Reshaping a minibinder against a DUF4276 family protein

The target is a bacterial DUF4276 family protein: MSQIVTVGFITEGTTDVRFLSGIIRRTFEDLTWECQQAIEVYPPMALAVSKLGLTFSDYVLEAAKSAETDKLMVLCVHTDADDDSDTETFNNRIAPAFVYTRLKLAPQINPNMVAIVPVRMTEAWMLADKDALKAEIGTDKTDAQLGLIRSPESVADPKETIKEAIRLAFDHRARRSRNQVSISDLYEPLGAIVSLERLALLPSYQKFKEAVREAFRRLNYLH

The starting binder is: MSSSGGGDEARRRAIDEEYSRLYAMLEALFDERDSYPEGGPEWERVHAEAERLYERYMEVLKLSQ

Backbone model:
Amino acid sequence: MSQIVTVGFITEGTTDVRFLSGIIRRTFEDLTWECQQAIEVYPPMALAVSKLGLTFSDYVLEAAKSAETDKLMVLCVHTDADDDSDTETFNNRIAPAFVYTRLKLAPQINPNMVAIVPVRMTEAWMLADKDALKAEIGTDKTDAQLGLIRSPESVADPKETIKEAIRLAFDHRARRSRNQVSISDLYEPLGAIVSLERLALLPSYQKFKEAVREAFRRLNYLH
Amino acid sequence: MSSSGGGDEARRRAIDEEYSRLYAMLEALFDERDSYPEGGPEWERVHAEAERLYERYMEVLKLSQ
Repeated sequence: MSQIVTVGFITEGTTDVRFLSGIIRRTFEDLTWECQQAIEVYPPMALAVSKLGLTFSDYVLEAAKSAETDKLMVLCVHTDADDDSDTETFNNRIAPAFVYTRLKLAPQINPNMVAIVPVRMTEAWMLADKDALKAEIGTDKTDAQLGLIRSPESVADPKETIKEAIRLAFDHRARRSRNQVSISDLYEPLGAIVSLERLALLPSYQKFKEAVREAFRRLNYLH
Repeated sequence: MSSSGGGDEARRRAIDEEYSRLYAMLEALFDERDSYPEGGPEWERVHAEAERLYERYMEVLKLSQ
């Protein structure tokens, strides 16, 4: 008997949607191989929930209501770490919001929630596969030439690191500078092609992947 | 402006351990609650216990800030 899994998600920012939609889908699909039966992963739905004027806990609560209305089986909740600690962000923002939501919406709604907390920002995960990054920028320059030699989670400003890599890839007064790739061009394609194996070297992604396993266990898809 | 952080570090570690323990207890209570028929007497009892533990959890979380 074939089963399905339907996933909704909310993000810190709108550009995160383009990258994370692909990563969420591919991570769920990868983990179906550990499950007891065939599972079809539907494309994740970015939920249109405004965070304006809401605490983070109330934003998560409204997202859980929206996910229930759309009959989504799992809700992924993204937020960037405040600094270099995804553990602190989980403990201070995610965990309290999840507990609050599970208490407040009971018994009518019992949400199955998964956290996504990249260290510093989502772009740290884009740095996990520097070969994919360079291919999408369209450069043959080395990691060293592009300033891409540091571990992704040790980089203080991953977004600026990527912007600088783009600048260095096109660092000359070429008459075709208007054809230069911008960072906004990279989110969606990298979501589709970043190596999950290389992502799995990052502790913050490992935590997300384990949370997805737990979501599958709550659905009785995984032991 | 001393560099002596031993007492503060031990206190922070103790607070971190306490809210991690409380969070694990809340997860266990949610698992137990969800094992009972929704809205039944055992569900209500465990849910009420989770609500009381949540208040303590939030107090400890404030101390971590």

All structures and binding effects described here are predicted by computation, not measured in a laboratory.

True or false: with Tyr57Arg and Ser64Ala, the binder no longer binds as well as the starting design? True, it is predicted to bind far less well. In the binder's second helix, Tyr57 rests on target Pro96 and Ser64 grazes target Asn92. The variant cannot be placed reliably, so losing the ring against proline is only a possible cause. The start remains the incumbent, the best design so far.

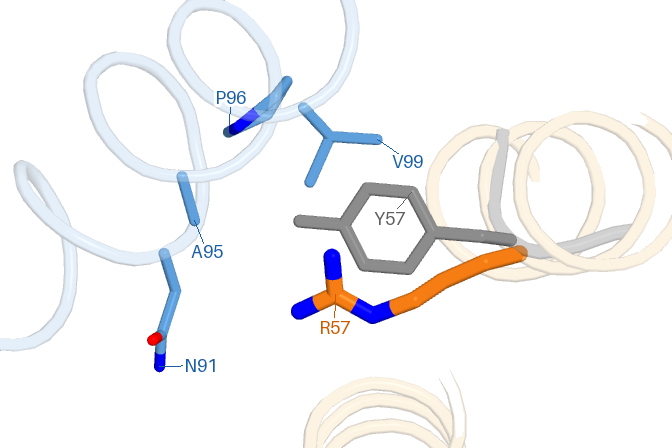
Tyr57Arg is overlaid on the earlier pose near target Asn91, Ala95, Pro96 and Val99, with the old side chain gray, the new orange and the target blue. Each close-up shows one of several predicted models, with close polar atoms joined by dashes; a bond that most other predictions lack is treated as absent in the text.

Does Glu38Met improve binding, or is it a liability? It greatly improves predicted binding and joins the incumbent. This binder loop position lies against target Pro107 before and after. Nonpolar methionine probably suits the proline ring better than a charged carboxylate, which prefers water.

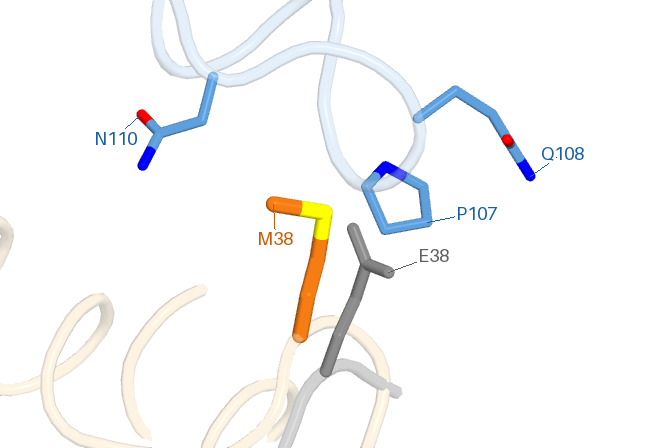
Glu38Met is shown with target Pro107, Gln108 and Asn110.

Consider Phe30Trp with Asp34Ser. Do they raise, lower or preserve binding? They lower predicted binding sharply and are dropped. In the binder's first helix, Phe30 covers target Val99, Arg102 and Leu103, while Asp34 forms a salt bridge with target Arg102 and a hydrogen bond with Asn110. No dependable pose emerges, and either added bulk or lost charge could be responsible.

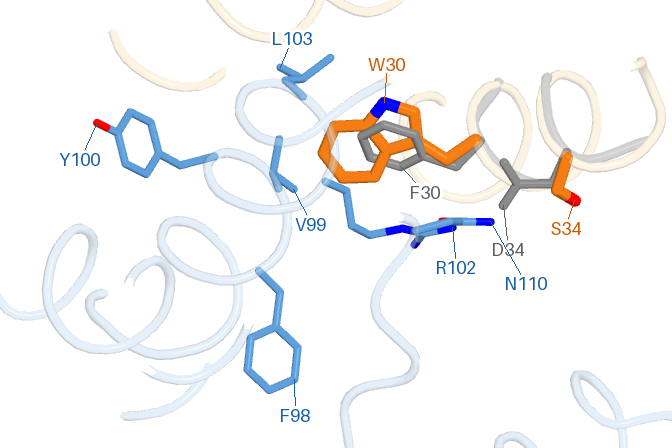
Phe30Trp and Asp34Ser are overlaid on the earlier pose near target Val99, Arg102, Leu103 and Asn110.

Would Tyr19Trp with Arg33Lys count as affinity maturation? No, predicted affinity erodes badly, and the incumbent stays. In the first helix, binder Tyr19 touches target Asn91 and hydrogen-bonds to its backbone. Binder Arg33 bonds to target Asn110 and the backbone of Arg102, despite the nearby like charge. Lysine may not span both partners, or tryptophan may fit poorly, but the variant's placement is too uncertain to tell.

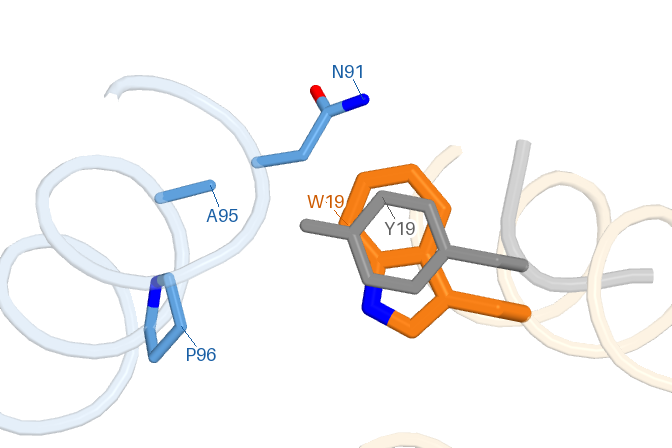
Tyr19Trp is shown with target Asn91, Ala95 and Pro96.

Do Asp16Asn and Tyr54Phe favour or disfavour binding? They favour it in the prediction, and both are kept. In the first helix, binder Asp16 has no steady partner, whereas Asn16 hydrogen-bonds to target Asn91. In the second, Phe54 retains target Val99, Tyr100 and Leu103 and adds Pro96, a nonpolar patch that plausibly suits a ring without a hydroxyl. Binder Arg12, Glu51 and Tyr57 also gain contacts with target Glu88, Leu103 and Asn91, respectively. This round cannot divide the credit.

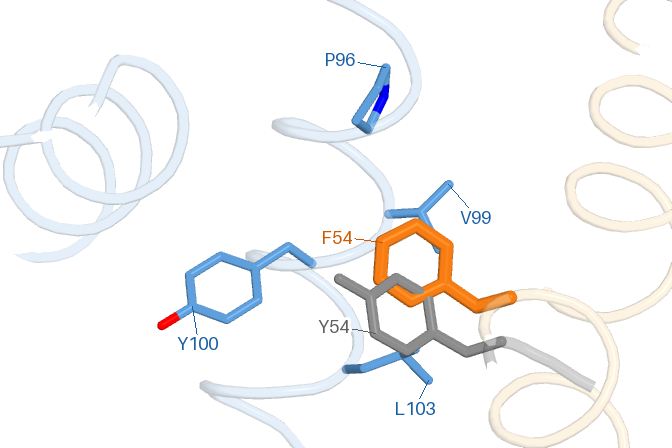
Tyr54Phe is shown with target Pro96, Val99, Tyr100 and Leu103.

What is the net effect of Phe54Tyr with Tyr57Phe? A net loss in predicted binding, so neither is kept. Binder Tyr54 holds target Val99 and Leu103 but loses Pro96 and Tyr100. Binder Phe57 lies on target Ala95 and Pro96, without tyrosine's bond to the Asn91 backbone. The recently gained contacts of binder Arg12, Asn16 and Glu51 also vanish. Either change could be at fault.

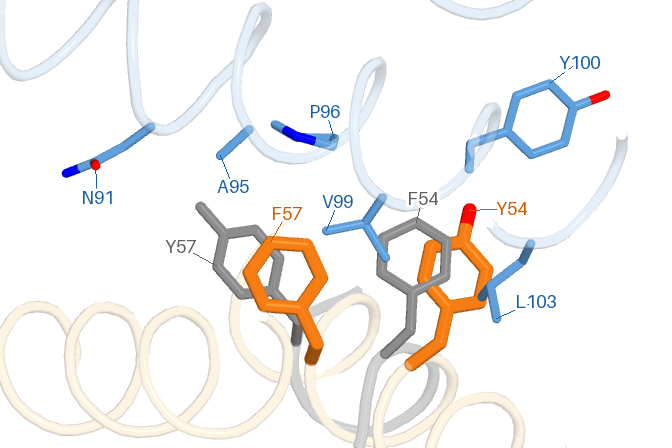
Phe54Tyr and Tyr57Phe are shown with target Asn91, Ala95, Pro96, Val99, Tyr100 and Leu103.

True or false: Ser20Ala with Tyr57Phe weakens binding? False; predicted binding is about the same, and the incumbent stands. Binder position 20, in the first helix, loses a faint touch on target Asn91, while Phe57 keeps target Pro96 but gives up the backbone bond. Binder Arg12, Asn16 and Glu51 lose their contacts here too, which points to Tyr54 itself as the previous round's problem.

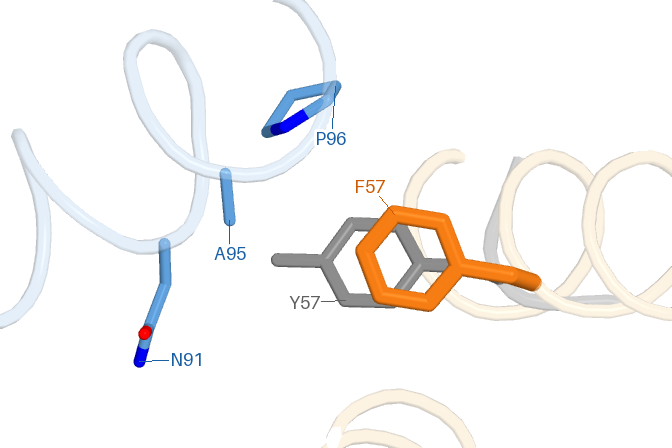
Tyr57Phe is shown with target Asn91, Ala95 and Pro96.

Does Tyr23Leu with Tyr57Arg improve binding, or is it a liability? It is a large predicted liability and is discarded. Binder Tyr23 reaches from the first helix to target Phe90, Ala95 and Val99, whereas the smaller leucine makes no lasting contact. Binder Arg57 keeps the bond to target Asn91 but leaves Pro96. Lost aromatic packing at either site, or both, is the likely cause.

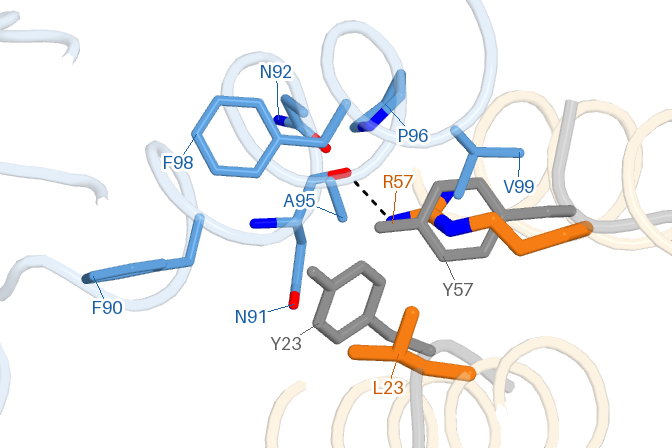
Tyr23Leu and Tyr57Arg are shown with target Phe90, Asn91, Ala95, Pro96 and Val99.

Consider Glu51Arg. Does it raise, lower or preserve binding? It lowers computed binding steeply, so glutamate stays. Binder Glu51, in the second helix, leans on target Leu103, which arginine hardly reaches. That small difference does not fully explain the drop, and the charge reversal may contribute.

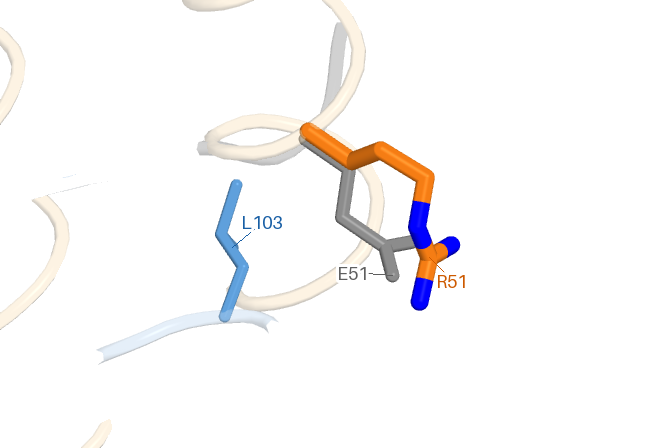
Glu51Arg is shown with target Leu103.

Would Tyr19Leu with Leu61Met mature affinity? Yes, predicted affinity rises, and both enter the incumbent. Binder position 19 still meets target Asn91, and position 61, in the second helix, still meets target Asn92 and Pro96. The fit may be snugger, but these unchanged partners do not explain the gain.

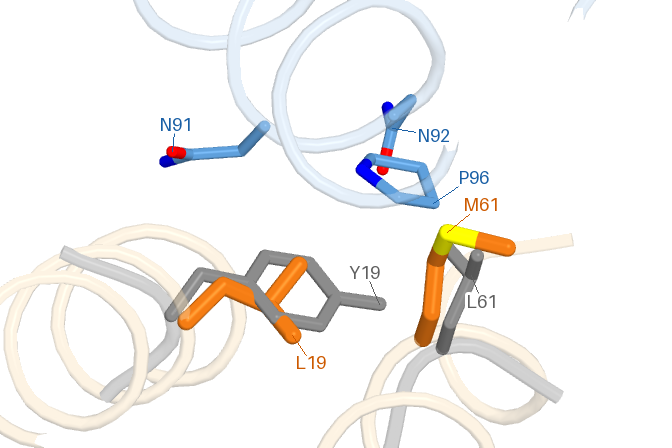
Leu61Met and Tyr19Leu are shown with target Asn91, Asn92 and Pro96.

Do Arg12Tyr and Phe54Leu favour or disfavour binding? They do neither in the model and are not adopted. Binder position 12, in the first helix, loses its salt bridges to target Asp83 and Glu88. Binder Leu54 keeps target Val99 and Leu103 but not Pro96 or Tyr100, and binder Met61 also slips off Pro96. The bridges seem dispensable, and a smaller nonpolar residue seems adequate at 54.

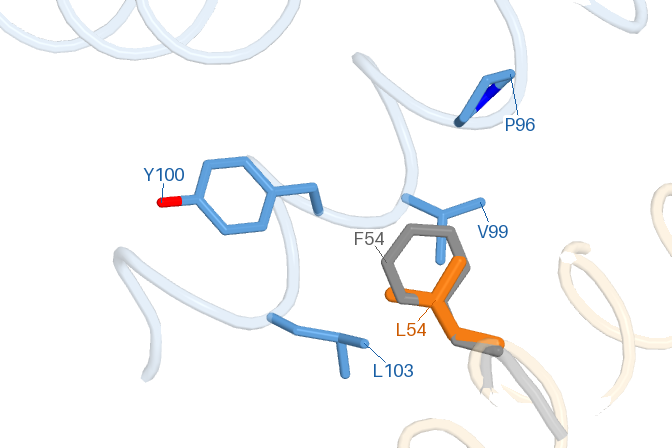
Phe54Leu is shown with target Pro96, Val99, Tyr100 and Leu103.

What is the net effect of Ser20Ala alone? Essentially none on predicted binding, so serine remains. In this incumbent, binder Ser20 hydrogen-bonds to target Asn91, which alanine merely brushes. Binder Asn16 shifts from packing against target Glu88 to hydrogen-bonding with it, perhaps compensating.

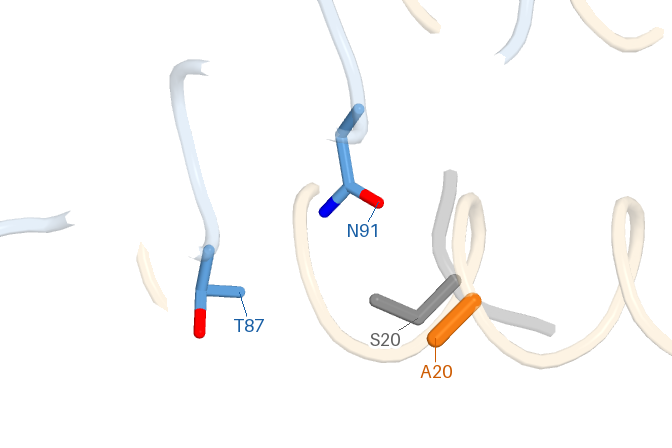
Ser20Ala is shown with target Thr87 and Asn91.

True or false: with His47Gln and Met61Leu, the binder falls behind the incumbent? False; it is expected to bind about as well, and the incumbent holds. In the second helix, binder position 47 trades packing against target Leu103 for a hydrogen bond to its backbone. Binder Leu61 keeps target Asn92 but loses Pro96. Both changes may be mild, or they may cancel.

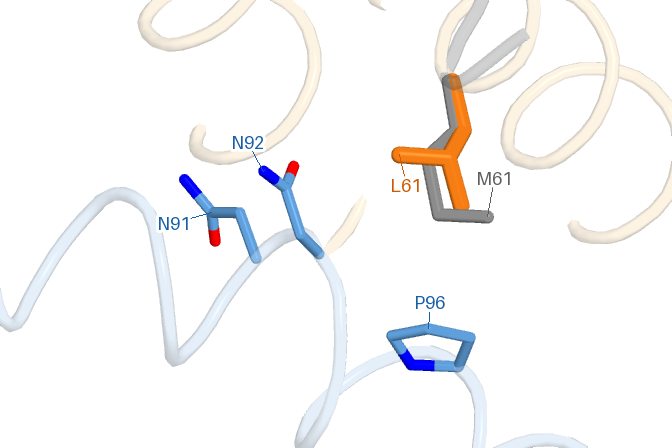
Met61Leu is shown with target Asn91, Asn92 and Pro96.

Does Phe54Met improve binding, or is it a liability? Neither; it is predicted to be neutral, and phenylalanine stays. Methionine covers target Pro96, Val99 and Leu103 but misses Tyr100, while binder Glu27 loses a salt bridge to target Arg102. Nonpolar character appears to matter more here than aromaticity.

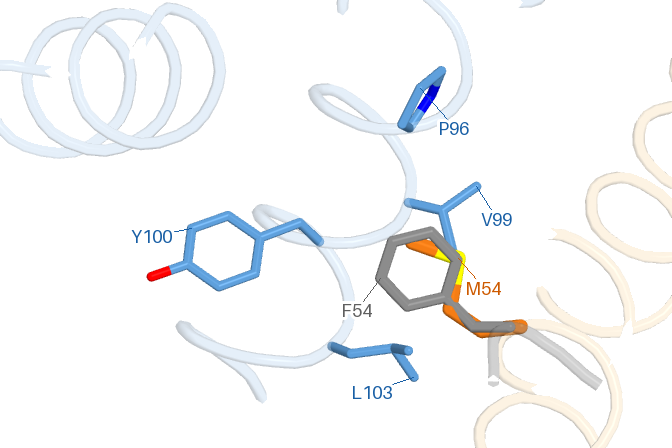
Phe54Met is shown with target Pro96, Val99, Tyr100 and Leu103.

Consider Tyr57Phe alone. Does it raise, lower or preserve binding? It preserves predicted binding and is not carried forward. Phenylalanine loses the bond to the target's Asn91 backbone, keeps Pro96 and adds Ala95, suggesting that the ring matters more than its hydroxyl.

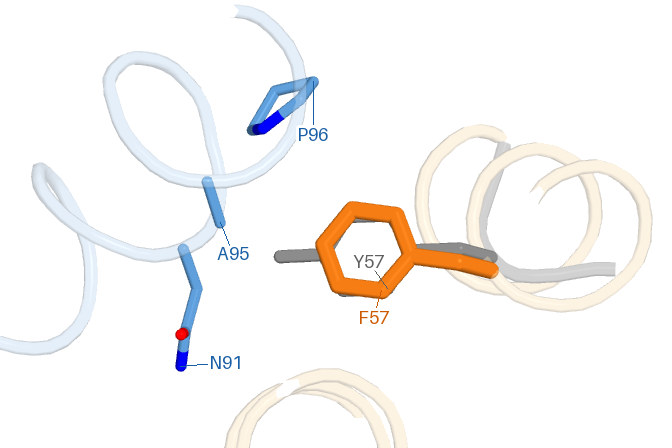
Tyr57Phe is shown with target Asn91, Ala95 and Pro96.

The best design carries Asp16Asn, Tyr19Leu, Glu38Met, Tyr54Phe and Leu61Met, and is predicted to bind far better than the start: MSSSGGGDEARRRAINEELSRLYAMLEALFDERDSYPMGGPEWERVHAEAERLFERYMEVMKLSQ

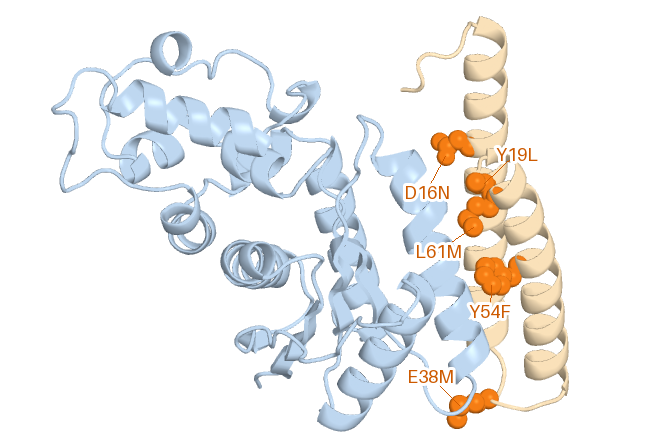
The final complex shows the target in pale blue, the binder in pale orange and the changed side chains as orange spheres.

The predictions favour a binder that lays nonpolar side chains along target Ala95, Pro96, Val99, Leu103 and Pro107. On the binder, methionine at 38 is the clearest gain. Position 54 accepts phenylalanine, methionine or leucine, apparently in preference to tyrosine, while 57 takes either tyrosine or phenylalanine. Asn16, Leu19 and Met61 come from successful pairs, so their separate worth is unknown, and positions 12, 20 and 47 look tolerant.

The predictions also favour keeping binder Tyr23, Phe30, Arg33 and Asp34, and avoiding tryptophan at 19 and arginine at 57, though this evidence comes from paired changes. The most direct warning is against replacing binder Glu51 with arginine.